User: The target is a chitosanase from the Terrabacteria group: MGSNFVKEWKKVGRSSKMIQAQNHILNKQYMEPAISNATKDHLSPLGHYIYYDALVVHGDGMDPDSFGGIRKAARAKAKTPSQGASETHYLNTFLKVRAKVMQKEEAHQDLSRIKAQRKFIIEKKWNLQLPLA

The starting antibody Fv, numbered sequentially along each chain, is: VH: EVQLQQSGAELARPGASVKLSCKASGYTFTGYYMQWVKQRPGQGLEWIGAIFAGYGITRYIQNFKGKATLTADKSSSTAYMQLSSLASEDSAVYYCARLGDPPGHWSLAYWGQGTSVTVSS VL: DIVMTQSPASLSMAIGEKVTIRCITSTDIEKRLNWYQQKPGEPPKLLISEATTLQPGVPSRFSSSGYGTDFVFTIENMLSEDVADYYCLQRWSRYPTFGGGTKLEIK

A model of the two together, with the target as the first chain:
Amino acid sequence: MGSNFVKEWKKVGRSSKMIQAQNHILNKQYMEPAISNATKDHLSPLGHYIYYDALVVHGDGMDPDSFGGIRKAARAKAKTPSQGASETHYLNTFLKVRAKVMQKEEAHQDLSRIKAQRKFIIEKKWNLQLPLA
Amino acid sequence: EVQLQQSGAELARPGASVKLSCKASGYTFTGYYMQWVKQRPGQGLEWIGAIFAGYGITRYIQNFKGKATLTADKSSSTAYMQLSSLASEDSAVYYCARLGDPPGHWSLAYWGQGTSVTVSS
Amino acid sequence: DIVMTQSPASLSMAIGEKVTIRCITSTDIEKRLNWYQQKPGEPPKLLISEATTLQPGVPSRFSSSGYGTDFVFTIENMLSEDVADYYCLQRWSRYPTFGGGTKLEIK
């Protein structure tokens, strides 16, 4: 599951100009916890990407402004696919929590990453299938 | 091997600015945060902030917002910290640092040699 | 910010004695505490990550324990090469904070 996400993510980075603007060399330091947490929550490759992006932006901390705190708050508000619930509902809940954290920070007021991720959820891009524009 | 090479000592007058550099080698520069730490003479360590060159993201602890500005040059794998409006309390050694590899991958394991900044009238 | 209270501030020990340094945190940081050694004129060196994990090349006489808010760092059988400053660091939050440090000297 985790290696499939890495493979699909690399394809996206080569083919989408918008995603290329978000793309960078994958940081294994954040990739491993993204895979671990997304696998525990039974998320799709899109969910793995959303977790990875949040880990890079917010860090690995457990405080409310870090990835760990954001995930904890989201899981308190919505059940995950591993608990038998909708990935759509869970990921929208996660992104809502993340957006509030970003609005409090200087890098914060640029919500373009979250808007793109919400669009991918609406378009059901669960396997990061192209096109992602 | 991972190496962080910092620029040489700076002597500055109050009110001036200095720009410190940290050149990285032995790893993919854009894939890691570069972190900065201050150490005043005879005192402890104080985390300043970090920059992720891949996304262009910066973070600062509150006390250094407006004092420190972090930038990076991807083509030269070099991170920079500018200190503005220098005062005597800014006299310190400044380190750049990067998170380690497993098993220490969530700890600051790679450090530059430090750059001494002296602010004197 | 998470306050790190490190004690003692300084310590004089004879070679062969046991060194004990404590780090108390203002909030529960689970096991997200690191220990550093800094010798004069050198940058800090990571000794222990995640409260208990010894880094490669660090002698087994160094150890640490703790969880939550109370952490202990130990050097068994102090050697002259252990003269240094020692710091704890939390990375539970996105804004790391250091303890005030402990200066270790030979008696």

All structures and effects on binding here are computed, not measured.

What does heavy Y32H+Y55R+R59P do?

Advisor: It is predicted to bind better and becomes the working design. Heavy R55 turns the tyrosine's hydrogen bond with target D53 into a salt bridge, though near the positive target R98 and R113. Heavy H32 only grazes target Q29, and heavy P59 gives up a hydrogen bond to the target H58 backbone. The salt bridge may outweigh these costs, but its effect is not isolated.

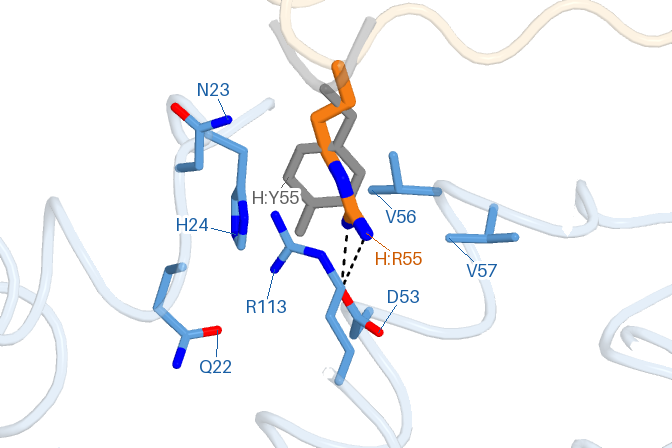
Heavy Y55R, with the old side chain gray, the new one orange, and target residues including D53 and R113 blue. Each close-up shows one of several predicted models, with close polar atoms joined by dashes; the description keeps to bonds found in a majority of the models.

User: What about heavy G100I?

Advisor: Predicted affinity is essentially unchanged, so glycine stays. Heavy I100 gains a backbone hydrogen bond to target Q29 while heavy H105 loses one, suggesting an even trade.

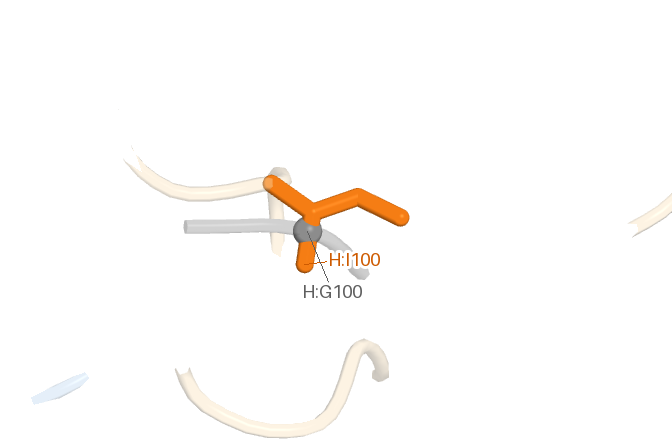
Heavy G100I, with no target residue near enough to draw.

User: And heavy R55Y with light R32S+R91Y?

Advisor: That ranks far worse and is dropped. The arginines formed salt bridges, heavy R55 with target D53, and light R32 and R91 with target D60. The variant has no reliable pose, but neutral replacements plausibly suit these acidic residues poorly.

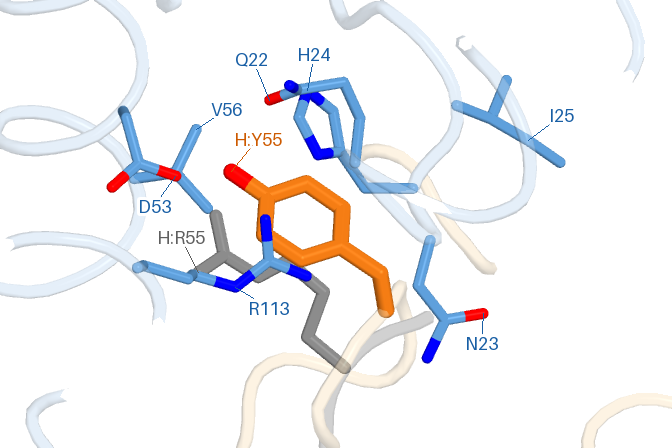
Heavy R55Y, overlaid on the earlier pose, near target D53 and R113.

User: How does heavy I57V+W106F fare?

Advisor: Predicted affinity increases, and both substitutions are kept. Heavy V57 still rests against target V57, and heavy F106 covers target Q29, Y30, P33 and D60 as the tryptophan did. Nearby, heavy H105 now lies against target Q29 and hydrogen-bonds to its backbone. Smaller hydrophobic side chains may let the loops settle more closely.

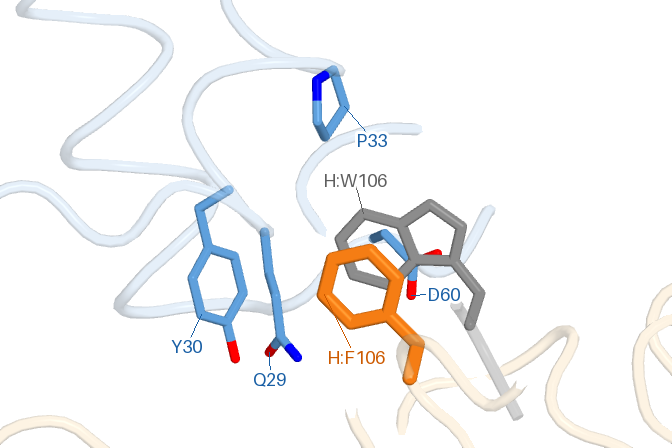
Heavy W106F beside target Q29, Y30, P33 and D60.

User: What happens with heavy P102E and light R94D?

Advisor: The pair is predicted to bind far worse and is discarded. Heavy P102 had no stable contact, but light R94 hydrogen-bonded to the backbone of target V57 and H58 and paired with target E105. No dependable pose emerges, though an aspartate there would probably be repelled by target D63, D65 and E105.

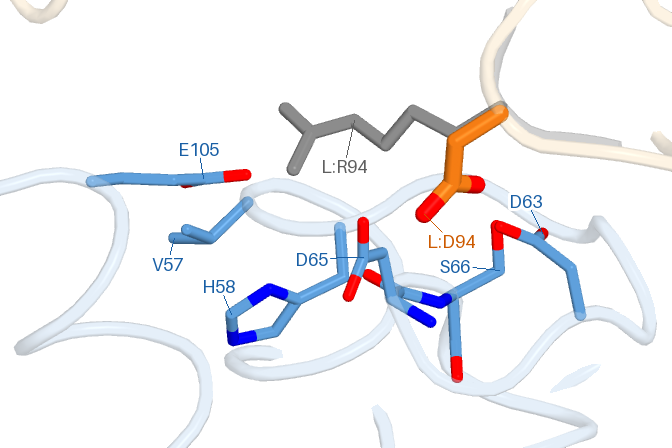
Light R94D, overlaid on the earlier pose, near target D63, D65 and E105.

User: And heavy H105R+F106Y with light S93A?

Advisor: This step ranks worse, so the working design stands. The pose shifts: heavy R105 leaves target Q29 for a salt bridge with target E32, and heavy Y106 retains only target D60 from its former patch. Light A93 still touches target D63, but light R32 loses its salt bridge to target D60. The new charge pair apparently cannot repay the disruption.

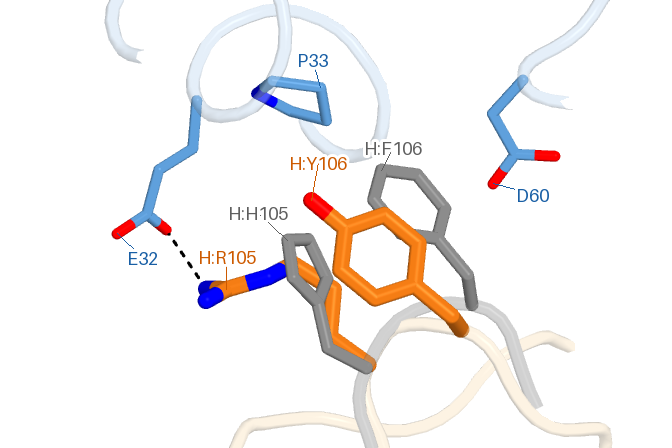
Heavy H105R+F106Y near target E32, P33 and D60, with the old binder overlaid on the new pose.

User: What about heavy R55K+H105I with light W92Y?

Advisor: Predicted affinity decreases sharply, and none is kept. Despite its charge, heavy K55 misses the salt bridge to target D53. Heavy I105 touches target Q29 without the hydrogen bond, and light Y92 holds target M62 but loses D63. Arginine's reach may matter, although any of these losses could contribute.

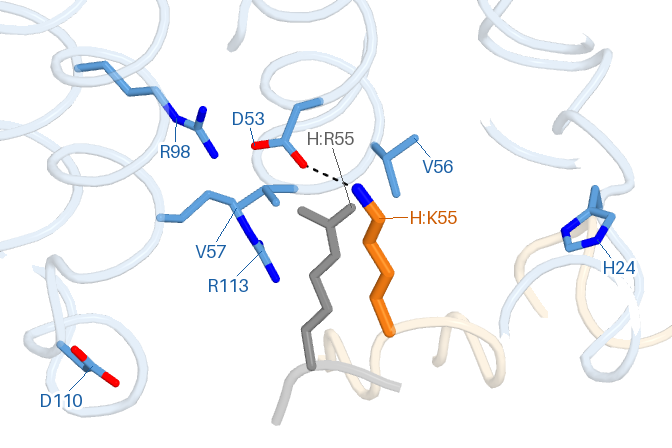
Heavy R55K near target H24, D53 and R113.

User: What does heavy F52H do alone?

Advisor: It is predicted to strengthen binding and joins the working design. Either ring sits against target V56, so the contacts do not explain the gain.

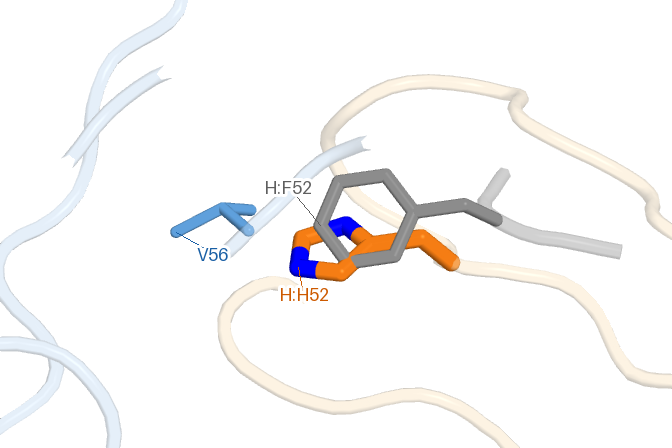
Heavy F52H beside target V56.

User: And heavy Y33F with light R91K+Y95T?

Advisor: By the model, this is far less likely to bind, and it is set aside. Heavy Y33 hydrogen-bonded to the backbone of target V56 and V57, light R91 paired with target D60, and light Y95 hydrogen-bonded to target D65. The new pose is uncertain, but phenylalanine lacks the hydroxyl, and the shorter lysine and threonine may not reach their partners.

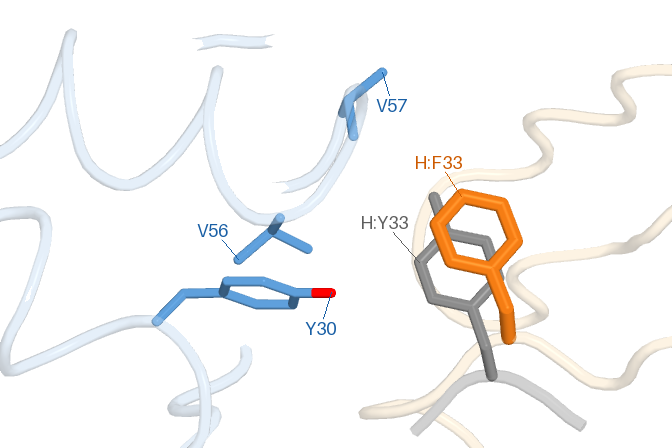
Heavy Y33F near target Y30, V56 and V57.

User: How about light R94L?

Advisor: It ranks far worse, so arginine stays. The variant cannot be placed reliably. Leucine can reproduce neither the salt bridge to target E105 nor the side-chain hydrogen bonds to the backbone of target V57 and H58. This suggests that losing arginine's interactions is costly even without aspartate's repulsion.

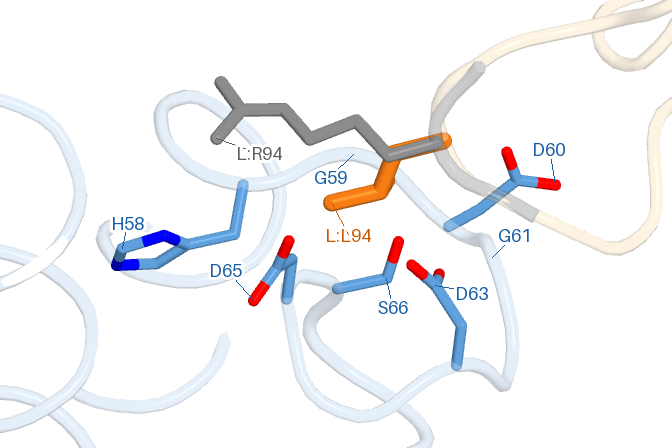
Light R94L, overlaid on the earlier pose, near target H58, D63 and D65.

User: What does heavy G100I do in the current working design?

Advisor: It ranks about the same and is not adopted. Both residues hydrogen-bond to target Q29 through their backbone, which needs no particular side chain. Heavy P102 gains contact with target K28 and Q29, while heavy H105 loses its packing against that glutamine.

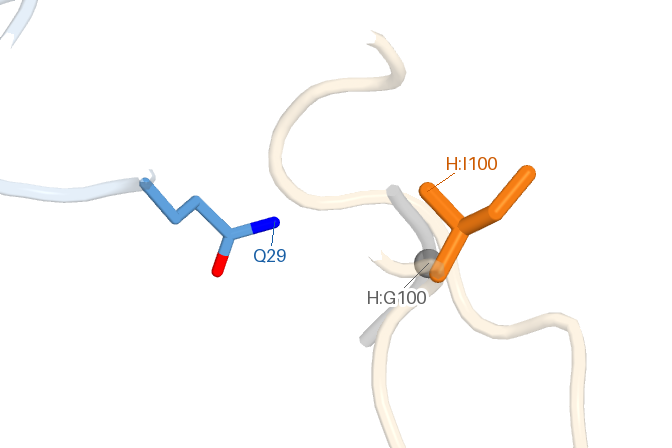
Heavy G100I beside target Q29.

User: And heavy F106M with light R32H+Y95H?

Advisor: These are predicted to weaken binding greatly and are dropped. They remove the ring covering target Y30 and P33, an arginine paired with target D60, and the hydroxyl bonded to target D65. Without a trustworthy pose, what the replacements do is unclear, though mostly neutral histidine is probably a poor substitute in a salt bridge.

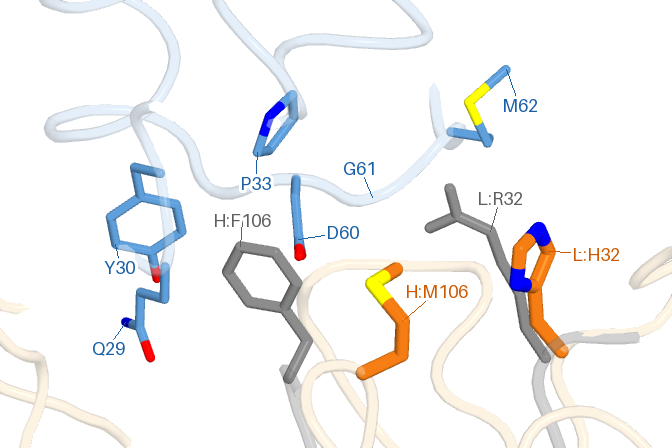
Heavy F106M and light R32H near target Y30, P33, D60 and M62.

User: What about heavy H32Y+R55L with light W92Y?

Advisor: Predicted affinity decreases, leaving the working design as it is. Either residue at heavy 32 only brushes target N27 and Q29. Nonpolar heavy L55 loses the salt bridge to target D53 and a hydrogen bond to target H24, while light Y92 again loses target D63. Both changes could contribute.

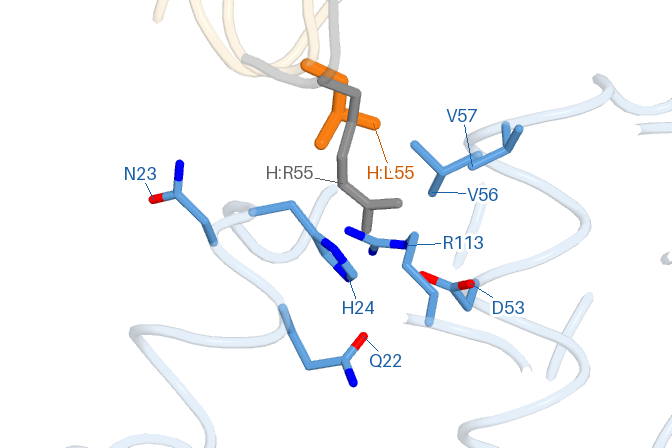
Heavy R55L near target H24, D53, V56 and R113.

User: How does heavy H105I with light K31S fare?

Advisor: It is predicted to bind worse and is not kept. Light 31 has no lasting contact either way. Heavy I105 loses histidine's hydrogen bond to the target Q29 backbone and scarcely reaches that residue, making it the likelier cause.

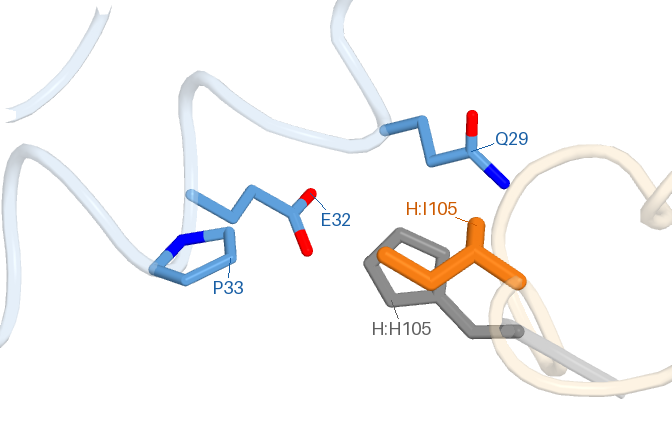
Heavy H105I near target Q29, E32 and P33.

User: And heavy H52F with light E30I?

Advisor: That ranks far worse and is rejected. Heavy F52 keeps target V56 and adds target N27, while light I30 loses a faint contact with target M62. Elsewhere, heavy G100 loses its hydrogen bond to target Q29, heavy F106 leaves target Y30, and light R94 leaves target D65. Undoing heavy F52H probably contributes, but the substitutions' shares are unclear.

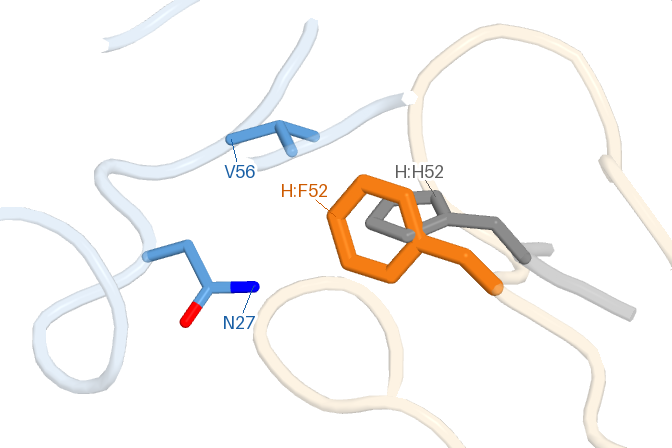
Heavy H52F beside target N27 and V56.

User: What does heavy G54A+R55M do?

Advisor: The model makes it less likely to bind, so neither is kept. Heavy A54 loses a slight contact with target N23, and heavy M55 only skims target H24 and D53. As with leucine, a nonpolar side chain seems unable to replace arginine's polar bonds.

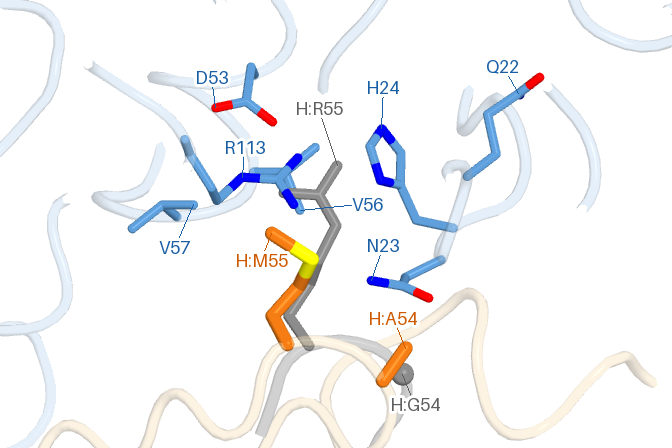
Heavy G54A+R55M near target N23, H24, D53 and R113.

User: Which design ranks best overall?

Advisor: The one carrying heavy Y32H+F52H+Y55R+I57V+R59P+W106F, with the light chain unchanged, ranks far better than the start and has a confidently predicted interface: VH: EVQLQQSGAELARPGASVKLSCKASGYTFTGHYMQWVKQRPGQGLEWIGAIHAGRGVTPYIQNFKGKATLTADKSSSTAYMQLSSLASEDSAVYYCARLGDPPGHFSLAYWGQGTSVTVSS VL: DIVMTQSPASLSMAIGEKVTIRCITSTDIEKRLNWYQQKPGEPPKLLISEATTLQPGVPSRFSSSGYGTDFVFTIENMLSEDVADYYCLQRWSRYPTFGGGTKLEIK

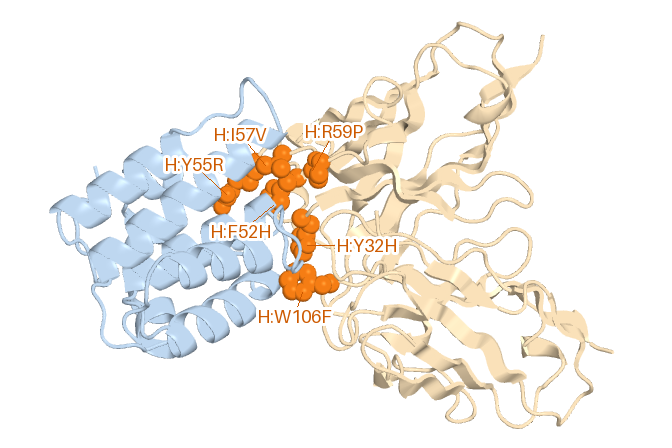
The final complex, with the target pale blue, the binder pale orange, and side chains that differ from the start as orange spheres.

User: What does this target want from a binder?

Advisor: The predictions favor arginines facing its acidic residues: light R94 at target E105, light R32 and R91 at target D60, and heavy R55 at target D53. They favor hydrogen-bonding rings at heavy Y33 and H105, which reach the target backbone, and at light Y95, which reaches target D65. For packing, they favor heavy H52 on target V56, heavy F106 on target Y30 and P33, and light W92 on target M62 and D63.

Of these preferences, only light R94 and heavy H52 are isolated by single substitutions; the rest are inferred from combinations. Heavy 100 accepts glycine or isoleucine. The predictions argue against replacing the interface arginines, even with lysine, stripping hydrogen-bonding groups from the rings, or adding a salt bridge at the expense of the contacts around target Q29 and D60.